Minibinder variants against a PsbP C-terminal domain-containing protein

The target was a PsbP C-terminal domain-containing protein from Mesangiospermae.

Target sequence: MESFGKVEEFAETLVSGLDRSWQRPAGVAAKLISCKSSNGFYNIEYTLQKPGESCRHIFSKIGMANNGYYNRLFTVTGQFMEEETDKYSSSVQKTVSSFKFT

Starting binder: DEEELPPIIIKINIILLYPGGDDEEDLEELFEEFREEAREIAENIAEALKKDGKVKFVVEEEEEEYIFEIGGVKVIIITVVIIYNNPLIVN

Modelled complex:
């Protein structure tokens, strides 16, 4: 993952690329919550909200694997509705953080 | 307690910059390889969660493939969606 630069720059680029809140009529609003680089993975937490819909909270874990021929970027993403945080945040975060290469 | 919780949705995206040819059989073989890699990752996650003892898995798979070109290089995105039902969480 280091070839993609600092995790903060990667995360801001990703979230900025998703954001369409400046459009008229407004598209999806994307907001970065946190990001961390750990053990060769980027861990990114952000929200997405379409106008008139519940806000989605998203955990994404991103890693790269090389098989001798190709570099493959793997993204494991879990999501839940913000109003259901008490029910799902722990489980979704645990599920996403379990991603590893074996 | 009899109410089922909504499923946990896990999306696994594999992104490859593919400089190779247009042979359809070669691409299909490559897609199958990527599908198996995604399935293995999902199974490892499911195994880690089973150690918690509170998660029951019913796996439903949906697959989408997107192929497009940027500057003469094919970009292949395979999305495997794994849906876990979690009916055994007790409060």
């Amino acid at each position: 993952m280091e070839s993609f630069g600092k995790v903060e720059e990667f995360a801001e680029t990703l979230v900025s690329g998703l954001d369409r809140s400046w459009q008229r009529p407004a598209g999806v609003a994307a907001k970065l919550i946190s990001c961390k680089s750990s053990n060769g993975f980027y861990n990114i937490e952000y929200t997405l909200q379409k106008p008139g819909e519940s806000c989605r909270h998203i955990f994404s874990k991103i890693g790269m694997a090389n098989n001798g021929y190709y570099n493959r970027l793997f993204t494991v993403t879990g999501q839940f509705m913000e109003e259901e945080t008490d029910k799902y945040s722990s489980s979704v975060q645990k599920t996403v953080s379990s991603f590893k290469f074996t | 307690d009899e109410e089922e919780l909504p499923p946990i949705i896990i999306k696994i995206n594999i992104i490859l910059l593919y400089p190779g040819g247009d042979d359809e059989e070669d691409l299909e073989e490559l897609f199958e390889e990527f599908r198996e890699e995604a399935r293995e990752i999902a199974e490892n996650i499911a195994e880690a969660l089973k150690k918690d003892g509170k998660v029951k898995f019913v796996v439903e798979e949906e697959e989408e493939e997107y192929i497009f070109e940027i500057g003469g290089v094919k970009v292949i995105i395979i999305t495997v969606v794994i849906i876990y039902n979690n009916p055994l969480i007790v409060n």

Every structure and outcome here was a computed prediction, and none was measured at the bench.

1. The binder was altered by K11->L and I15->P, and its predicted grip on the target loosened. Both swaps lay in its first strand. Neither design could be placed reliably on the target, so no contacts explained the loss, although proline generally disrupts strands. The starting design remained the current lead.

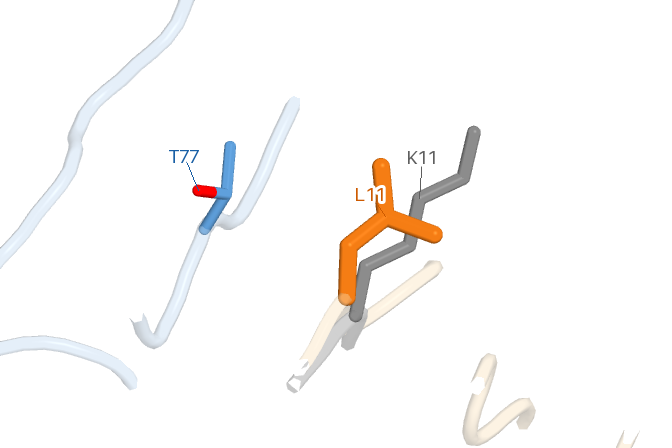
Binder swap K11->L with target T77, showing the old side chain in gray, the new one in orange and the target in blue. Here and below, any dashes link polar atoms that lie close in one sampled model; only those that persist from model to model count as bonds in the text.

2. The K11->T, N13->T, A48->V, V55->E variant's predicted grip was tighter than before, and it became the current lead. A definite binding mode emerged, with binder T11 and T13 making backbone hydrogen bonds to target T77 and T75. Threonine favors extended strands, which may have encouraged this pairing. On the binder's first helix, V48 rested against target S98, while loop residue E55 had no lasting contact. No single swap could take the credit.

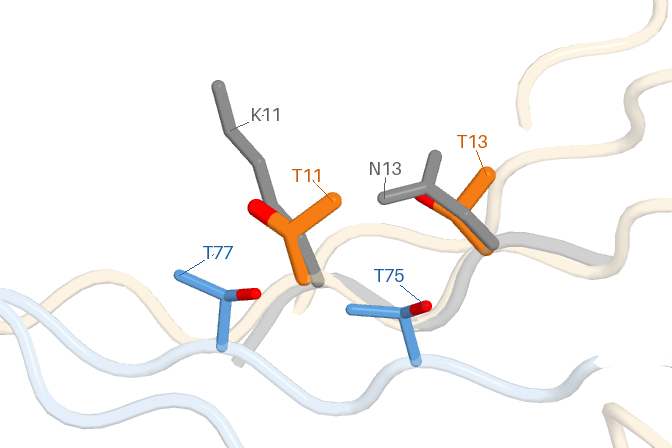
Binder swaps K11->T and N13->T with target T75 and T77.

3. The T11->D, E40->A mutant looked like a large step backward in the prediction. Binder T11 had paired with target T77, and helix residue E40 had hydrogen-bonded to target T102, but the variant had no dependable placement. Aspartate is a poor strand former and may have undermined the pairing, though the helix swap could also have contributed.

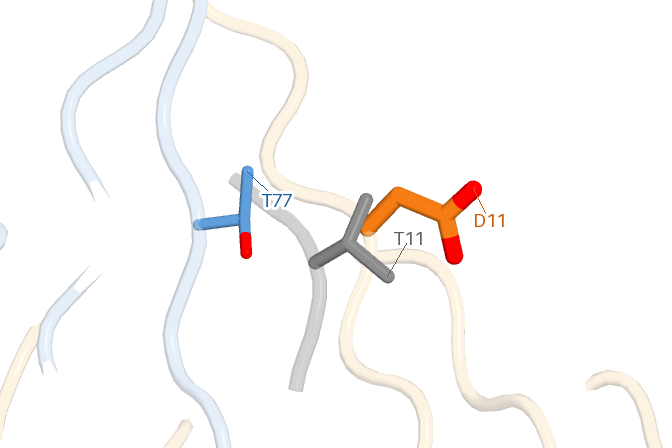
Binder swap T11->D, overlaid on the earlier pose, with target T77.

4. Introduced into the current lead, D52->N produced a large loss in predicted binding. Binder D52, on the helix, had made a hydrogen bond to target S91 and a salt bridge to target K94. With asparagine, the binding mode became uncertain. Since asparagine keeps nearly the same shape and can still hydrogen-bond, the negative charge was probably what mattered.

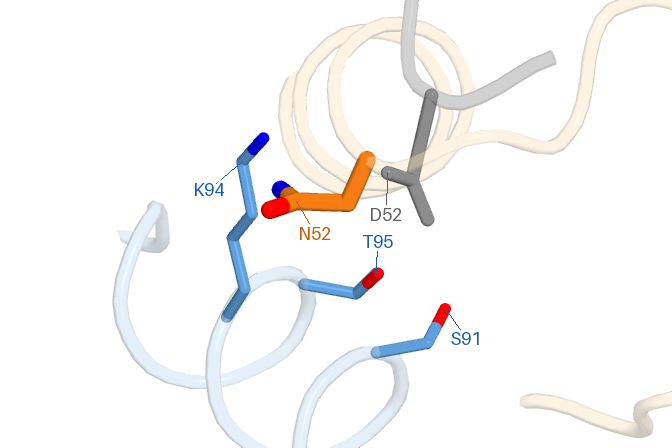
Binder swap D52->N, overlaid on the earlier pose, with target S91, K94 and T95.

5. The binder received I10->K and I41->L, which loosened its modelled grip. Strand residue I10 had leaned on target T95, and helix residue I41 on target F74 and F99. The binder now sat differently, with K10 grazing target F4 and N71, and L41 brushing target L14, L18, Y46, T75 and T77. Either the added charge or the altered branching could have spoiled the original nonpolar fit.

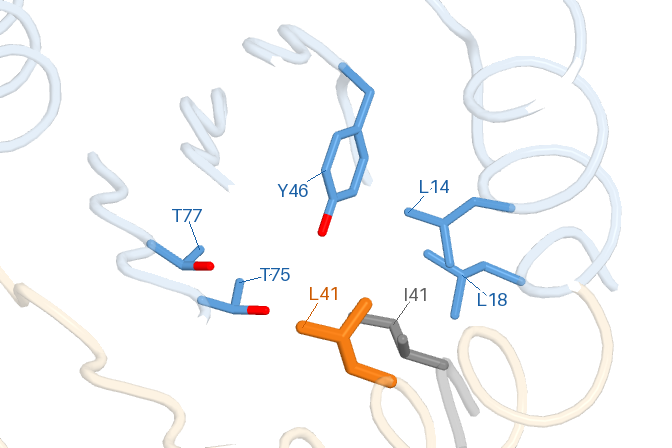
Binder swap I41->L, with the old binder overlaid on the new pose, near target L14, L18, Y46, T75 and T77.

6. The I12->M, E37->L variant's computed grip was far looser than before. Binder I12 had packed against target V76, while E37 had formed a salt bridge with target R72 and touched target F74. No clear arrangement survived. Flexible methionine may have supported the strand less well than isoleucine, but this variant could not separate the two swaps.

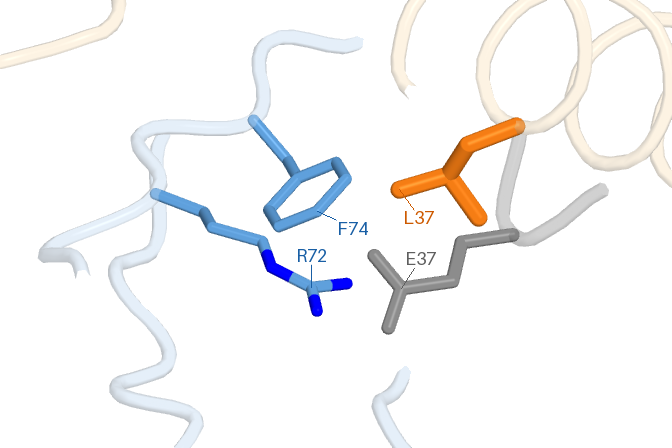
Binder swap E37->L with target R72 and F74.

7. Honestly, the P6->N mutant looked like a step backward in predicted binding. Binder P6 sat in a loop without a consistent target partner, yet the variant lost its defined placement. The contacts did not explain this. Proline's rigidity may have helped organize the approach to the first strand.

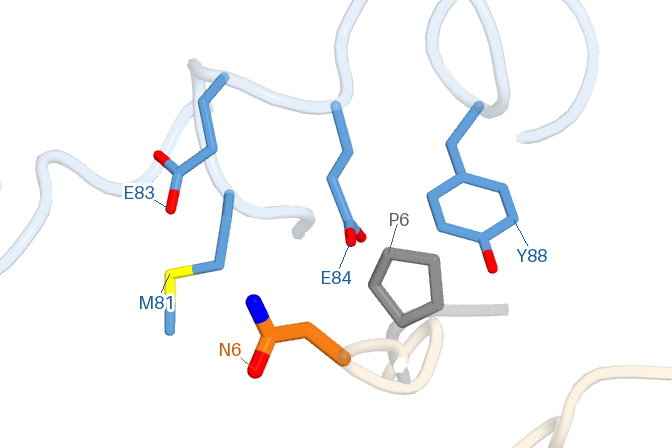
Binder swap P6->N with target M81, E83, E84 and Y88.

8. Added to the current lead, I15->V, P19->R, I41->Q and L49->K produced a steep loss in expected binding. Binder I15 had paired with and packed against target L73, and P19 had rested on target Y70. On the helix, I41 had met target F74 and F99, and L49 had met target T95. The variant could not be positioned with confidence. Three nonpolar contact residues had become polar or charged at once, a plausible collective cause.

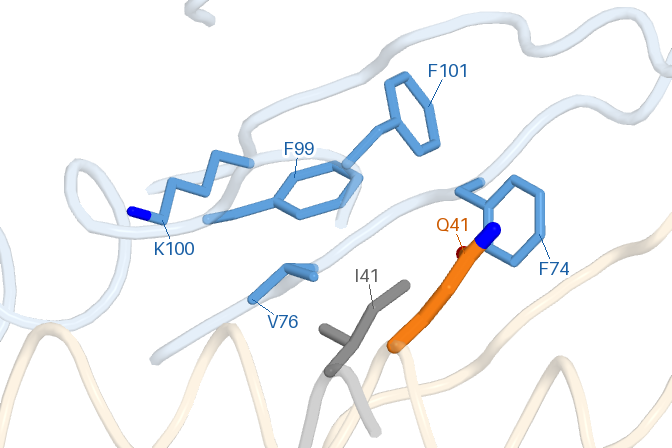
Binder swap I41->Q, overlaid on the earlier pose, with target F74, V76, F99, K100 and F101.

9. The binder was altered by T11->P, T13->I, I41->E and V48->A, and its predicted hold weakened. Binder T11 and T13 had paired with target T77 and T75, I41 had contacted target F74 and F99, and V48 had touched target S98. No reliable complex remained. Proline lacks the backbone NH used in strand pairing, and glutamate suits an aromatic patch poorly, so both were reasonable suspects.

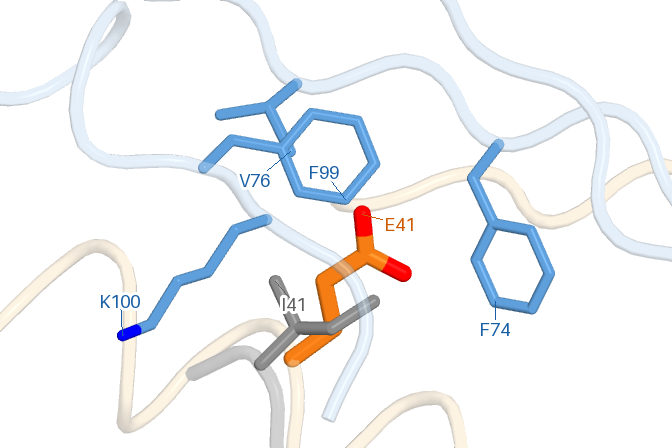
Binder swap I41->E, overlaid on the earlier pose, with target F74, V76, F99 and K100.

10. The E33->D, D52->M variant's modelled grip was much looser than the current lead's. Binder E33 had only skimmed target N67, whereas D52 had bonded to target S91 and K94. The variant found no settled position. As in variant 4, position 52 had lost its charge, which seemed a likelier cause than shortening the acid at 33.

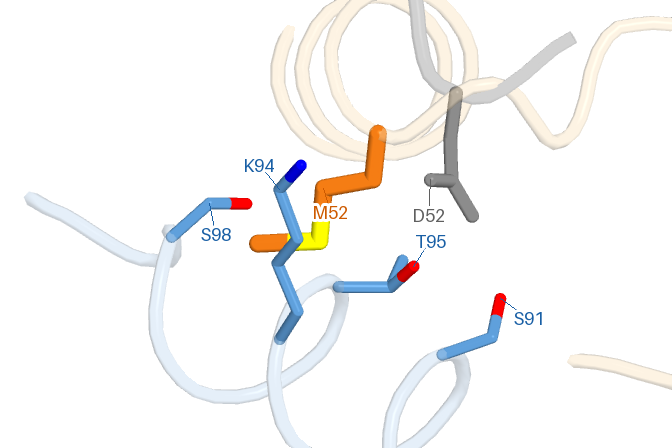
Binder swap D52->M, overlaid on the earlier pose, with target S91, K94, T95 and S98.

11. The I12->R mutant looked like a major setback for predicted binding. Binder I12 had lain against target V76, between the two paired threonines of its own strand. With arginine there, no trustworthy placement appeared. A long, charged side chain was probably a poor match for this nonpolar spot, and the result cast suspicion on I12->M in variant 6.

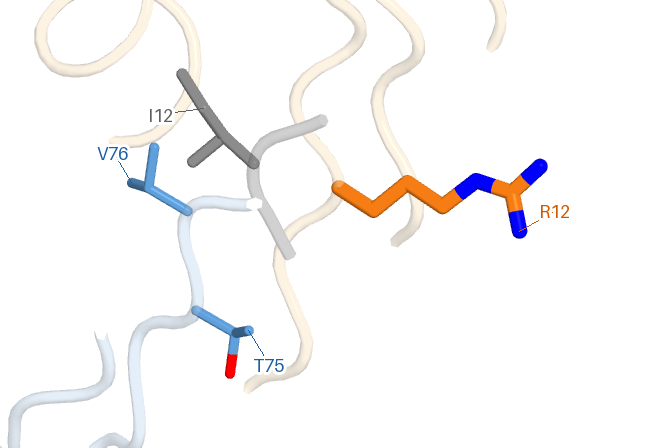
Binder swap I12->R, overlaid on the earlier pose, with target T75 and V76.

12. Introduced together, L16->T and F34->G produced a gain in predicted binding, and both were carried forward. Binder T16 kept leucine's contacts with target Y70 and R72, while G34 only grazed the R72 that phenylalanine had pressed against. Elsewhere, binder F57 gained packing and N86 a hydrogen bond with target Y88. Binder I10 lost its packing against target T95, as did I12 and I45 against target V76. Less bulk near target R72 may have let the binder settle differently, though neither swap was tested alone.

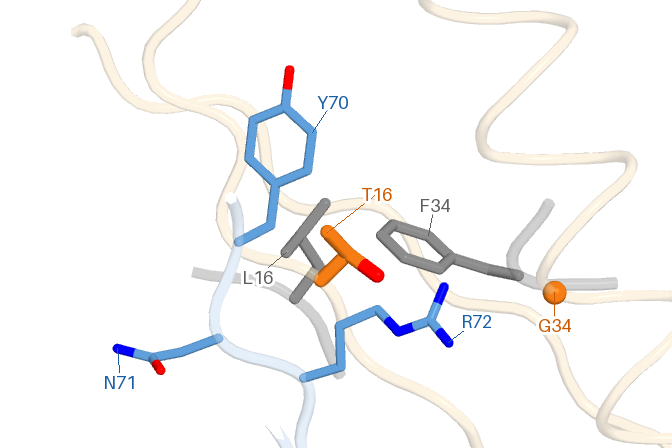
Binder swaps L16->T and F34->G with target Y70, N71 and R72.

13. The binder's helix was changed by E33->S, G34->E, E40->T and V48->D, and its computed grip loosened sharply. Binder E33 had by now formed a salt bridge with target R72, G34 lay just within reach of that arginine, and E40 had no stable partner. Binder V48 had nestled against target K94 and T95. The variant's placement was unresolved, perhaps because it both removed a salt bridge and put a charge at a packing position.

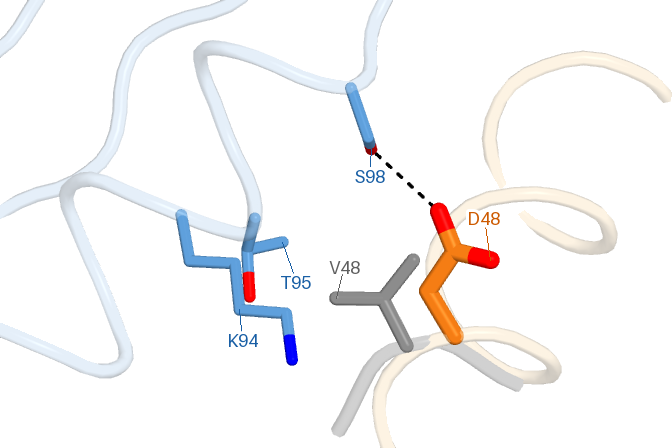
Binder swap V48->D with target K94, T95 and S98.

14. The E37->L variant's predicted grip was far tighter than before, making it the current lead. Binder position 37 gave up its salt bridge to target R72, and the leucine packed against both R72 and F74. Binder L17 gained a backbone hydrogen bond to target N71, and E33 a hydrogen bond to target Y70, while P19 came away from Y70. Leucine probably suited the aromatic ring and the arginine's nonpolar stem, with E33 still answering the charge. The same swap had been part of a large loss in variant 6, suggesting that I12->M was responsible there or that L37 needed the changes at 16 and 34.

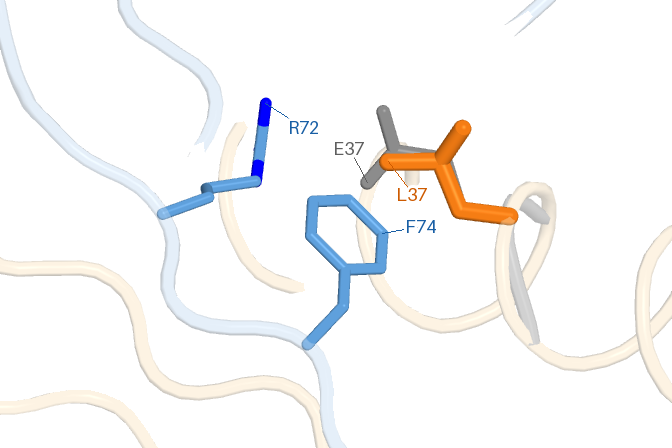
Binder swap E37->L with target R72 and F74.

15. Honestly, the I14->A, L30->Y mutant looked like a long step backward in the model. Binder I14 had reached from the strand to target F74, and L30 from the helix to target Y70. No convincing binding mode remained. Alanine may have left F74 poorly covered, or tyrosine may have crowded Y70.

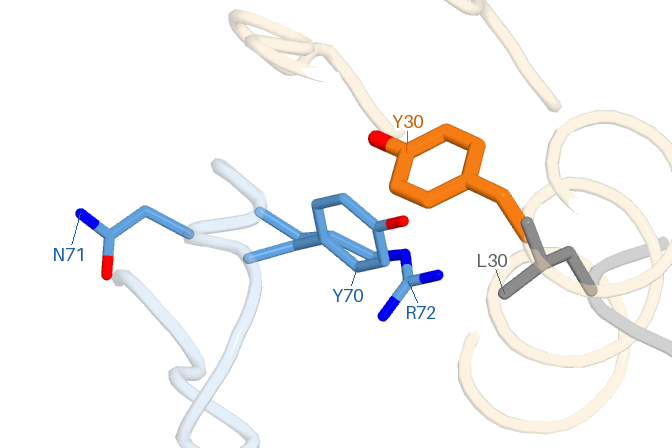
Binder swap L30->Y with target Y70, N71 and R72.

16. Placed in the current lead, P7->W and L17->F produced essentially no net change in predicted binding, and neither was kept. Binder W7 lay against target Y88, as proline had. Binder F17 retained the backbone bond to target N71 and added packing there, but N86 lost its hydrogen bond to target Y88. Both sites appeared to tolerate larger rings, with the gain and loss possibly cancelling.

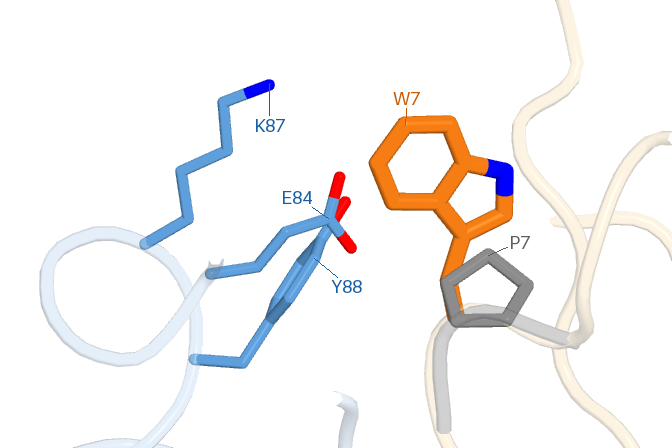
Binder swap P7->W with target E84, K87 and Y88.

17. The binder took on I14->V, L30->R, L37->F and F57->W, which greatly loosened its expected grip. Binder I14 had contacted target F74, L30 target Y70, L37 target R72 and F74, and F57 target Y88. In a changed pose, V14 only brushed target T75 and T77, F37 met target L48, I58 and T77, and R30 and W57 had no persistent partners. Reshaping so many contacts with aromatic residues probably removed the fit that had held the binder in place.

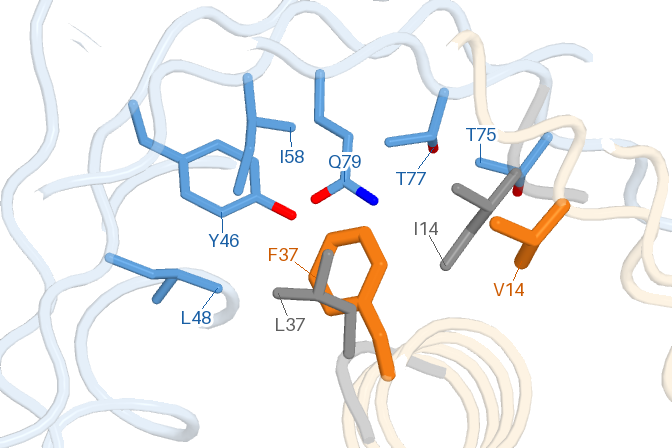
Binder swaps L37->F and I14->V, with the old binder overlaid on the new pose, near target Y46, L48, I58, T75, T77 and Q79.

18. The I10->V, F57->H variant's predicted hold was far weaker than before. Binder I10 had lightly touched target V76, T77, G78 and T95, while loop residue F57 had rested on target Y88. The binder shifted, bringing V10 against target L73 and leaving H57 without a regular contact. The more polar histidine may have been a poorer partner for Y88, though trimming I10 could also have mattered.

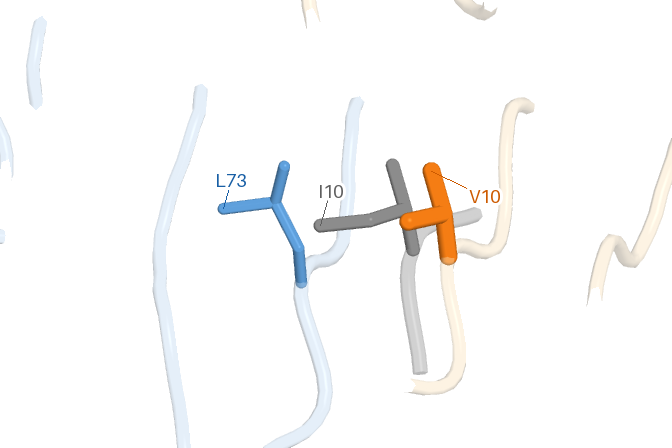
Binder swap I10->V, with the old binder overlaid on the new pose, near target L73.

19. The T11->P, T13->I, E33->L, V48->A mutant looked like a large step backward in computed binding. The strand pairing changed: binder position 11 left target T77 to bond with L73 and lean on R72, while binder I13 bonded to target L73 as well as T75 and touched F74. Binder position 33 traded its polar bonds with target Y70 and R72 for packing against target L48. Binder position 48 moved from target K94 and T95 to target F4. Proline in the strand and the lost salt bridge may both have driven the rearrangement.

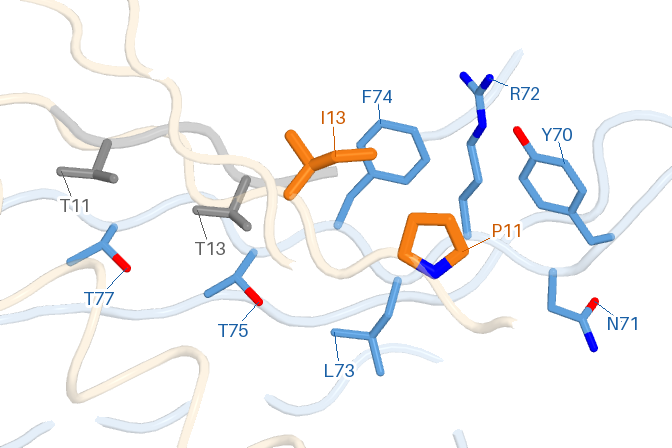
Binder swaps T13->I and T11->P with target Y70, N71, R72, L73, F74, T75 and T77.

The best design overall was variant 14, predicted to bind far better than the start. It carried K11->T, N13->T, L16->T, F34->G, E37->L, A48->V and V55->E.

Final binder: DEEELPPIIITITIITLYPGGDDEEDLEELFEEGRELAREIAENIAEVLKKDGKEKFVVEEEEEEYIFEIGGVKVIIITVVIIYNNPLIVN

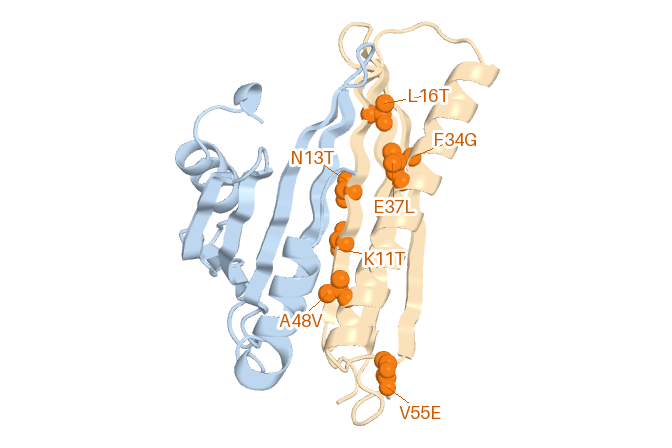
The whole final complex, with the target in pale blue, the binder in pale orange and side chains that differ from the start as orange spheres.

Against this target, the predictions favored a paired strand backed by a helix. Binder I9, T11, T13, I15 and L17 made backbone hydrogen bonds to target Q79, T77, T75, L73 and N71, respectively, and strand-forming side chains such as threonine appeared to suit that stretch. Beside it, the models favored nonpolar residues against the target's aromatic rings: binder I14, L37 and I41 around F74, with I41 also reaching F99, binder L30 at Y70, and binder F57 at Y88. Less bulk at binder 16 and 34 was favored as a pair.

The clearest single-swap evidence supported leucine at binder 37 and a negative charge at binder 52, facing target S91 and K94. Binder E33 supplied another acid, opposite target R72. The predictions argued against neutralizing binder D52, putting arginine at 12 or replacing P6 with asparagine. Less certainly, because those swaps came in groups, they also disfavored proline or aspartate in the pairing strand and polar or charged residues at the binder's nonpolar contacts, especially position 41.